# Mutating a minibinder against a Sphingomonas PqqD family protein

The binder covers a run of strands on its target, a PqqD family protein from an unclassified Sphingomonas, along with neighbouring helices and loops. This surface mixes nonpolar side chains, charged groups and accessible backbone.

Target sequence: MIDDHSIIRRRPDLITADVDGESIVLNSVTGTFYQLNASAARIWQLVESPQTLAAMVAHLTERFDVTAEQCRVDVLELIESLQGRGLVETA

Starting 67-residue minibinder: MDREELRRRFERFARAFREYRSRRESSRVSSGEDRYGKIYVLEFPNEFIEDGESAQPLFELLRREDR

Modelled complex:
Amino acid sequence: MIDDHSIIRRRPDLITADVDGESIVLNSVTGTFYQLNASAARIWQLVESPQTLAAMVAHLTERFDVTAEQCRVDVLELIESLQGRGLVETA
Amino acid sequence: MDREELRRRFERFARAFREYRSRRESSRVSSGEDRYGKIYVLEFPNEFIEDGESAQPLFELLRREDR
């Protein structure tokens, strides 16, 4: 269960390569490769250090023309997807 | 599969994607790459990445399906 104060961080044993604003990620535990488009990669870069959902939303709304409500939905959906794939965890 | 081989496959995957992006970037019209846009993650089995050329058609197909 992820809320505004949950701390999100990358799991260990991952390798990231950044390519022109997109990211390629290896989960070395599962042996699966991922391609994150530019929008997903921005969020992935934010969680290079542990971050709250609220901090990520604040960062994105400060830089992009998007409402905080919509941004929160988008970020939460991505974070839950990454969690289900074994790429992030709550701290 | 041992972790060294997996890492080597990952390096080839990243190189292939870099090459794919390099070819596409030279033909792109200046656009809103800095815009807030659709978020997606694509998953690739490592078996497709034994060499970089085997991954290129997959990148093209998945991109064309409007990701």

The binder's first helix lies over target Ile15 to Leu26 and Phe33, while a loop and short strand follow target Phe33 to Ala40. All structures and binding effects here are computed estimates that await experimental testing.

Every mutation is in the binder. Each step is compared with the template, the best design so far.

## Step 1: p.Glu33Tyr

Binder loop residue Glu33 hydrogen-bonds with target Arg42 through a backbone group. When p.Glu33Tyr is introduced into the template, predicted binding weakens. No reliable pose emerges, and the change is not kept. Losing a negative charge near the arginine may contribute.

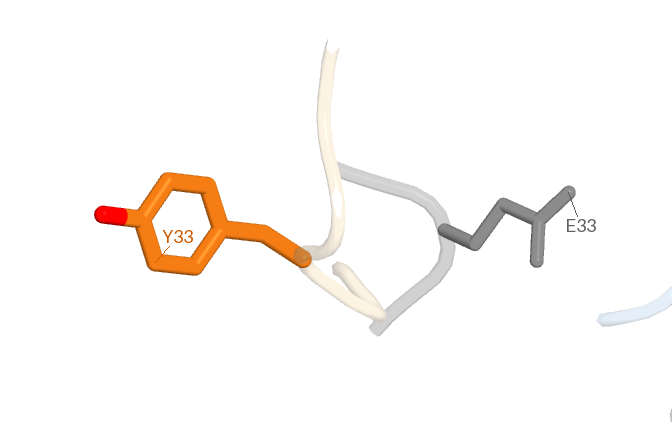
p.Glu33Tyr laid onto the template's pose, with old side chain gray and new orange; target residues, blue in close-ups, are too distant to appear. These views use one predicted model apiece and draw its polar contacts as dashes; the discussion ignores those that don't recur across predictions.

## Step 2: p.Gly37Leu

Binder Gly37, in the same loop, makes a backbone hydrogen bond with target Ser39. For the p.Gly37Leu variant, predicted affinity improves, and it becomes the template.

Leucine packs against target Phe64 and Cys71, probably covering a nonpolar patch that glycine cannot reach. Binder Tyr36 leaves target Phe64 and Val66, while binder Arg35 trades its bond to target Arg42 for backbone pairing with Asp65.

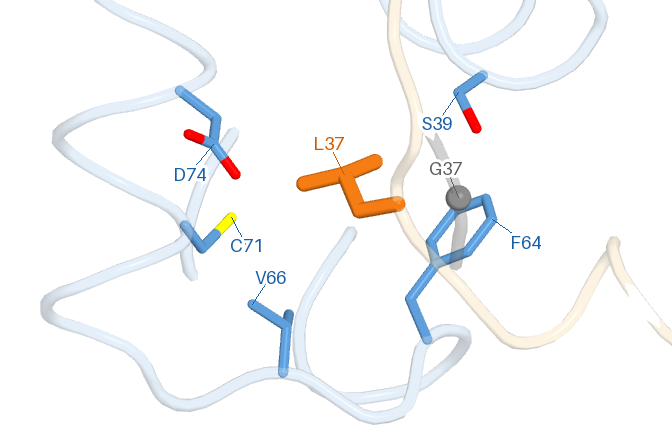
p.Gly37Leu with target Ser39, Phe64, Val66, Cys71 and Asp74.

## Step 3: p.Phe44Thr

Binder Phe44, just past the strand, pairs its backbone with target Phe33. p.Phe44Thr greatly impairs predicted binding and is dropped. The complex cannot be modelled with confidence. Threonine could make the same backbone bond, so that contact does not explain the loss.

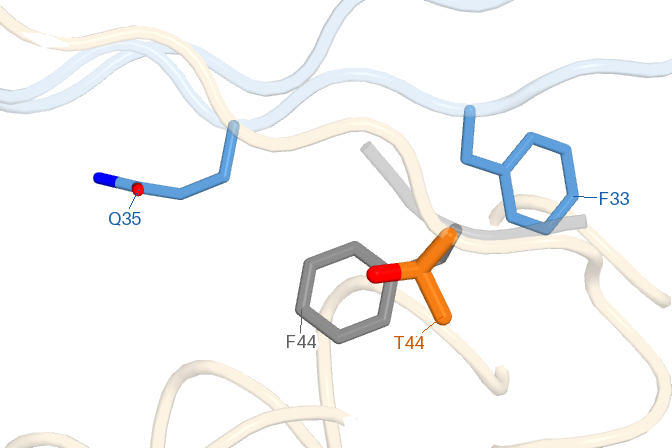
p.Phe44Thr with target Phe33 and Gln35.

## Step 4: p.Ile39Leu

Binder loop residue Ile39 rests against target Ala40, Ile43, Asp74 and Leu78. The flag on p.Ile39Leu is a large predicted affinity loss, so isoleucine stays. The variant's placement is uncertain. Both side chains are nonpolar and equal in size, suggesting that this site between target helices is sensitive to where the chain branches.

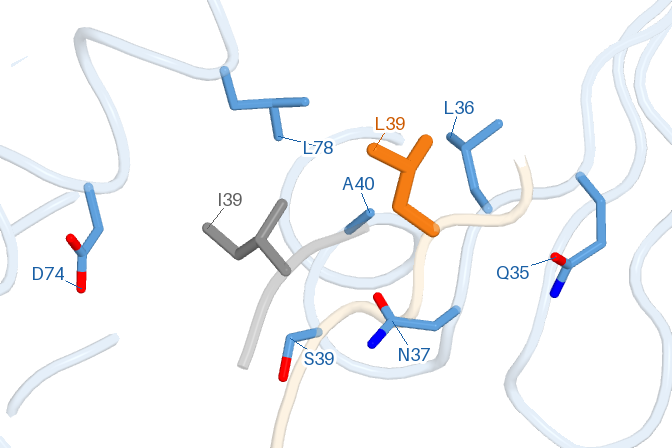
p.Ile39Leu laid onto the template's pose, with target Ala40, Asp74 and Leu78 among the residues drawn.

## Step 5: p.Tyr40Leu, p.Leu42Met and p.Phe44Thr

Binder Tyr40, Leu42 and Phe44 pair their backbones with target Asn37, Gln35 and Phe33, respectively, and Tyr40 also packs on Asn37. Think of this trio as a major downgrade to predicted binding, and it is discarded. No dependable pose results. p.Phe44Thr is very damaging alone, so little can be inferred about the other two.

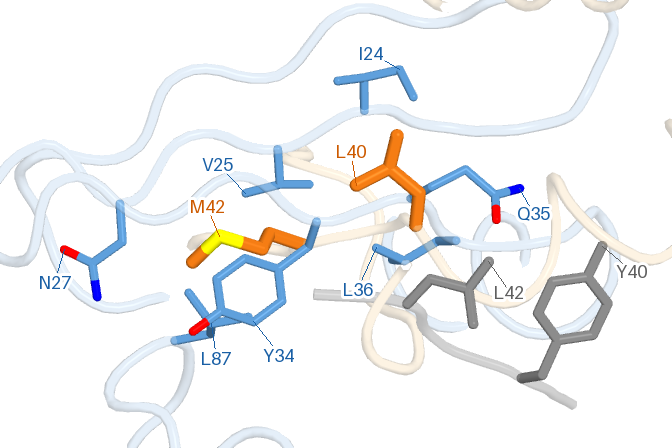
p.Tyr40Leu and p.Leu42Met laid onto the template's pose, near target Tyr34, Gln35 and Leu36.

## Step 6: p.Arg7Tyr, p.Phe10Val and p.Leu37Val

In the binder's first helix, Arg7 grazes target Ile15, while Phe10 contacts Ile15, Ala17, Ile24, Val25, Leu26 and Phe33. Binder Leu37 sits on target Phe64 and Cys71. When these mutations enter the template, predicted binding weakens, and none is retained.

The pose is unresolved. Shrinking two packed side chains could leave gaps, but no single mutation can be blamed.

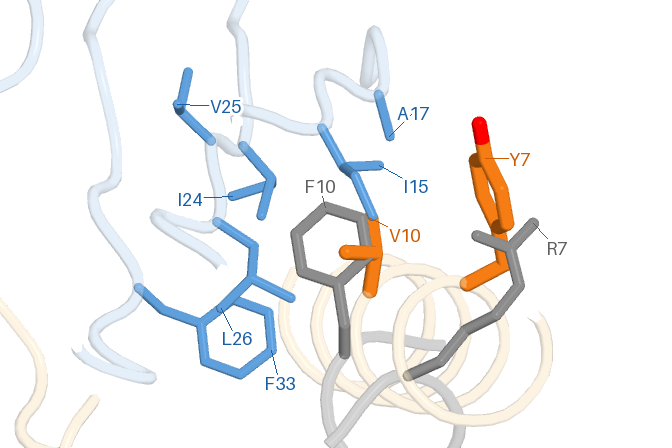
p.Phe10Val and p.Arg7Tyr with target Ile15, Ala17, Ile24, Val25, Leu26 and Phe33.

## Step 7: p.Leu42Val

Binder strand residue Leu42 shares backbone hydrogen bonding with target Gln35. For p.Leu42Val, computed affinity holds about steady, and the template keeps leucine. Valine preserves the pairing, plausibly because it suits a strand and the contact needs only its main chain.

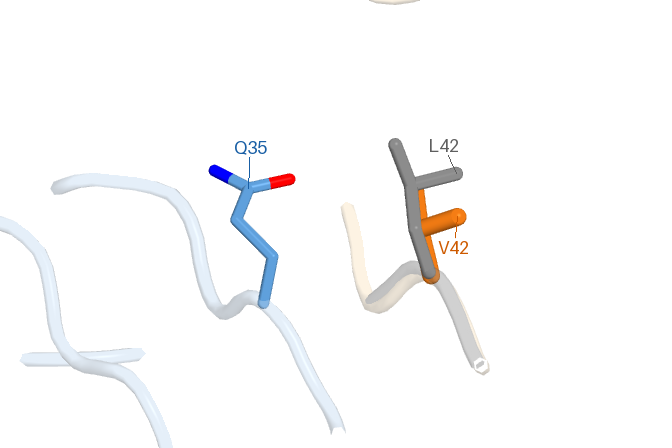
p.Leu42Val with target Gln35.

## Step 8: p.Phe13Glu

Binder Phe13, on the first helix, lies against target Ile24 and Phe33. p.Phe13Glu is predicted to impair binding and is set aside.

Glutamate makes no lasting target contact, probably because its charge suits this nonpolar patch poorly. Binder Arg15 gains a salt bridge to target Asp20, but binder Leu6 loses target Ser28 and Gly31.

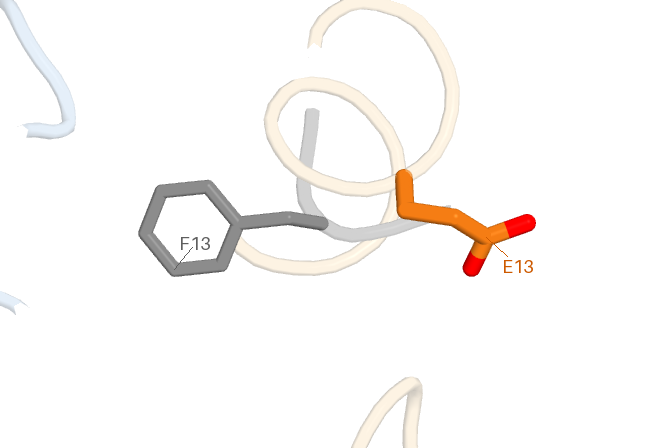
p.Phe13Glu with the old binder laid onto the new pose and no target residue near enough to draw.

## Step 9: p.Phe44Val

The template still has Phe44, backbone-paired with target Phe33. p.Phe44Val is flagged for a predicted affinity loss and is not adopted at this step.

Valine keeps the pairing and adds packing on target Phe33 and Tyr34. However, the pose shifts, and binder Arg9, Phe17 and Arg35 lose target Phe33, Gln35 and Asp65, respectively. Those distant losses may outweigh the local gain.

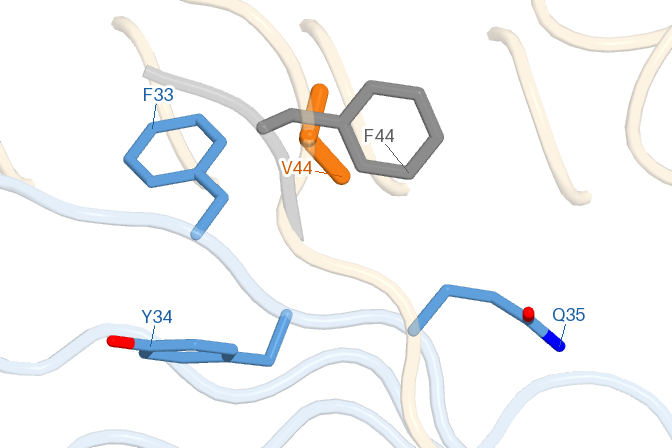
p.Phe44Val with target Phe33, Tyr34 and Gln35.

## Step 10: p.Phe17Asn

Binder Phe17, further along the first helix, spans target Val19, Glu22, Ile24 and Gln35. p.Phe17Asn amounts to a severe downgrade in predicted binding, so phenylalanine remains. No trustworthy pose is found. Small, polar asparagine probably cannot cover the valine and isoleucine as the ring does.

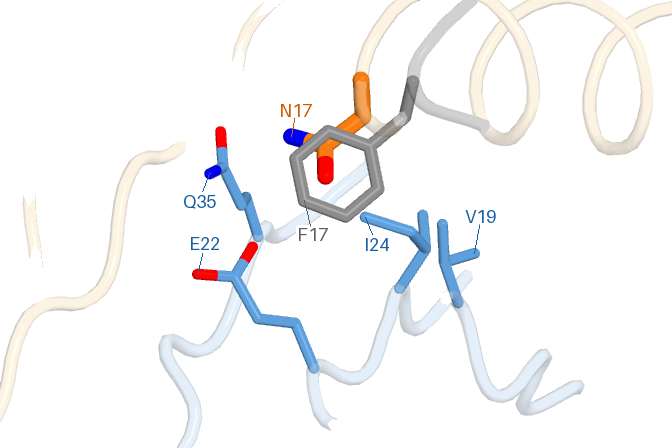
p.Phe17Asn with target Val19, Glu22, Ile24 and Gln35.

## Step 11: p.Phe44Met

Binder Phe44, the backbone partner of target Phe33, now changes to methionine. With p.Phe44Met in the template, predicted binding is greatly weakened, and the variant is dropped. Its pose is uncertain. Polar threonine, branched valine and flexible methionine each fall short of phenylalanine here, so being nonpolar appears insufficient.

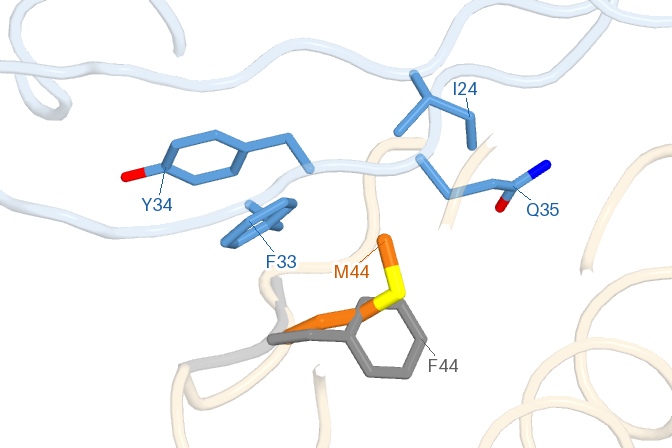
p.Phe44Met with target Ile24, Phe33, Tyr34 and Gln35.

## Step 12: p.Arg18Tyr

Binder Arg18, late in the first helix, touches target Val19. For p.Arg18Tyr, predicted affinity declines, and arginine stays. The model settles on no clear pose. A flexible, positive side chain may be preferable near the target's acidic Asp20, although no salt bridge supports that explanation.

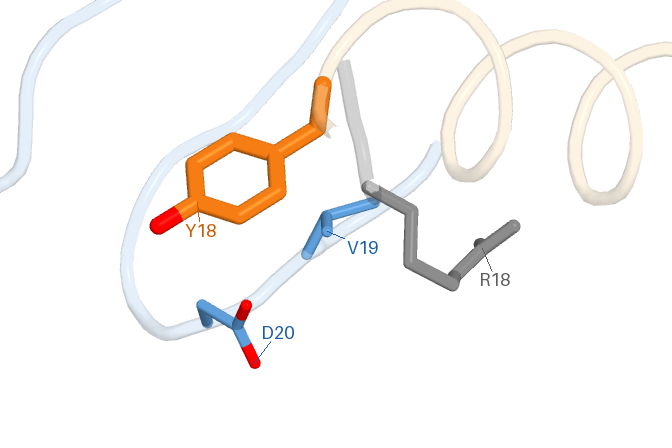
p.Arg18Tyr with target Val19 and Asp20.

## Step 13: p.Arg21Lys, p.Phe44Val and p.Ile49Leu

Binder Arg21, ending the first helix, contacts target Val19 and forms a salt bridge with Glu22. Binder Phe44 pairs with target Phe33, on which binder loop residue Ile49 also packs. Together, these mutations are predicted to improve binding, and all three enter the template.

Lys21 keeps the salt bridge and touches target Asp20. Val44 keeps the pairing and packs on target Phe33 and Tyr34, while Leu49 remains on Phe33. Binder Leu62 gains target Gln35, though binder Asn46 loses its contacts. Since p.Phe44Val alone is unfavorable, its partners apparently offset or alter its effect, but their shares are unknown.

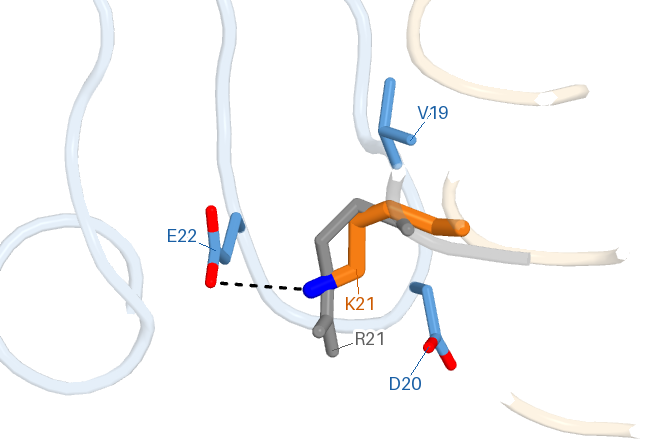
p.Arg21Lys with target Val19, Asp20 and Glu22.

## Step 14: p.Phe10Trp

Binder Phe10 now covers target Ile15, Thr16, Ala17, Ile24, Val25, Leu26 and Phe33. The flag on p.Phe10Trp is a large predicted affinity gain, making this the template.

Tryptophan touches the same residues, and its larger ring system probably fills this broad nonpolar site more completely. Binder Arg9 regains target Phe33, binder Phe13 reaches Tyr34, and binder Arg24 forms a salt bridge with Glu22. Binder Val44 loses its side-chain packing.

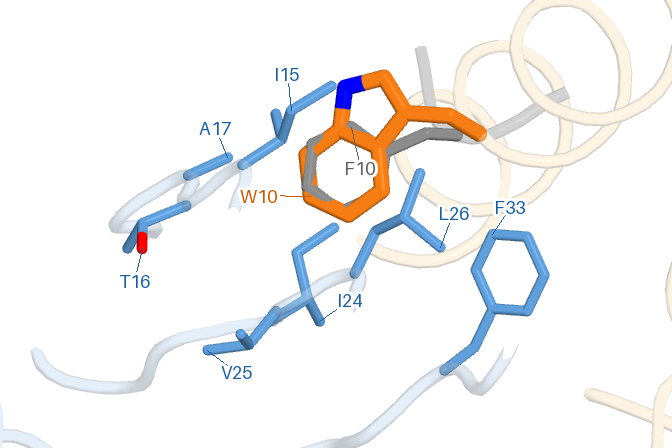
p.Phe10Trp with target Ile15, Thr16, Ala17, Ile24, Val25, Leu26 and Phe33.

## Step 15: p.Trp10Phe, p.Tyr40Val and p.Gly52Pro

Binder Trp10 occupies that broad site, Tyr40 bonds with and packs on target Asn37, and loop residue Gly52 has no persistent target contact. Think of this set as a steep downgrade to computed binding, and it is discarded.

Phe10 and Val40 retain their predecessors' partners, and Pro52 stays off the target. The contacts that binder Arg9, Phe13 and Arg24 gained in step 14 disappear. Reversing that step probably explains much of the loss, though the other mutations may contribute.

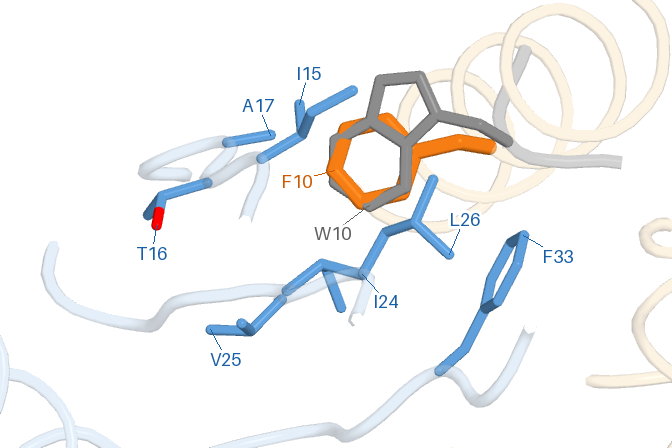
p.Trp10Phe with target Ile15, Thr16, Ala17, Ile24, Val25, Leu26 and Phe33.

## Step 16: p.Glu11Asp, p.Leu42Val and p.Leu58Val

Binder Glu11 and Leu58, in the first and second helices, make no sustained target contact, while Leu42 pairs with target Gln35. When these mutations are introduced, predicted binding weakens sharply, and the template stands.

Asp11 stays off the target, Val42 keeps the pairing, and Val58 brushes target Gln35. Binder Arg9, Phe13 and Phe17 lose target Phe33, Tyr34 and Gln35, respectively. Aspartate and valine favor helices less than the residues they replace, so the binder's own structure may suffer. p.Leu42Val is neutral in an earlier template, but the cause here is not isolated.

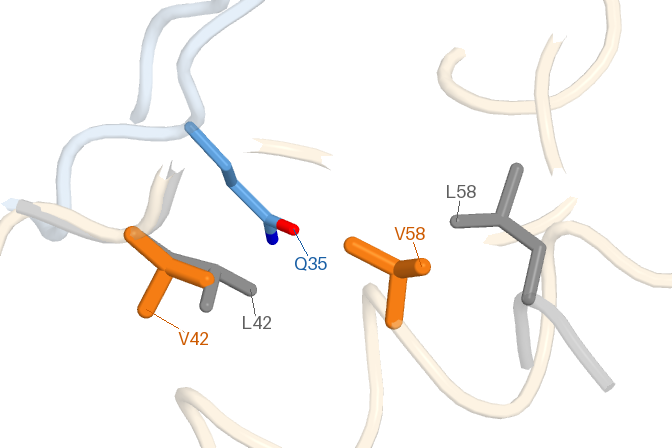
p.Leu42Val and p.Leu58Val with target Gln35.

## The final design

The step 14 design is the overall best, with a confidently modelled interface and far better predicted binding than the start. It carries p.Phe10Trp, p.Arg21Lys, p.Gly37Leu, p.Phe44Val and p.Ile49Leu.

Final sequence: MDREELRRRWERFARAFREYKSRRESSRVSSGEDRYLKIYVLEVPNEFLEDGESAQPLFELLRREDR

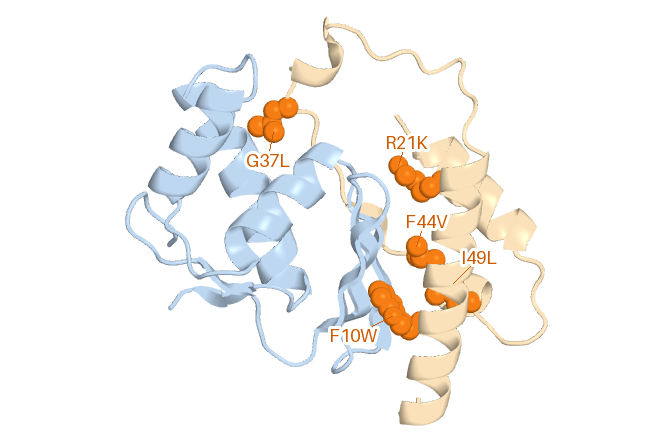
The final complex, with target pale blue, binder pale orange and side chains that differ from the start as orange spheres.

## What this target wants

The predictions favor aromatic side chains along the binder's first helix: tryptophan at 10 over target Ile15, Ala17, Ile24 and Leu26, and phenylalanine at 13 and 17 around target Ile24. In the binder loop, they favor leucine at 37 against target Phe64 and Cys71, and isoleucine at 39 against Ala40, Ile43 and Leu78.

The best models pair binder positions 40, 42 and 44 with the backbone of target Asn37, Gln35 and Phe33, and place positive binder residues at 21 and 24 beside target Glu22. Position 42 tolerates valine as a lone change, whereas valine at 44 is favored only alongside Lys21 and Leu49.

The computed results argue against small or charged replacements for the helix aromatics, leucine at 39, threonine or methionine at 44, and tyrosine at 18 or 33. They also suggest caution with helix residues that never touch the target, since these may support the ones that do.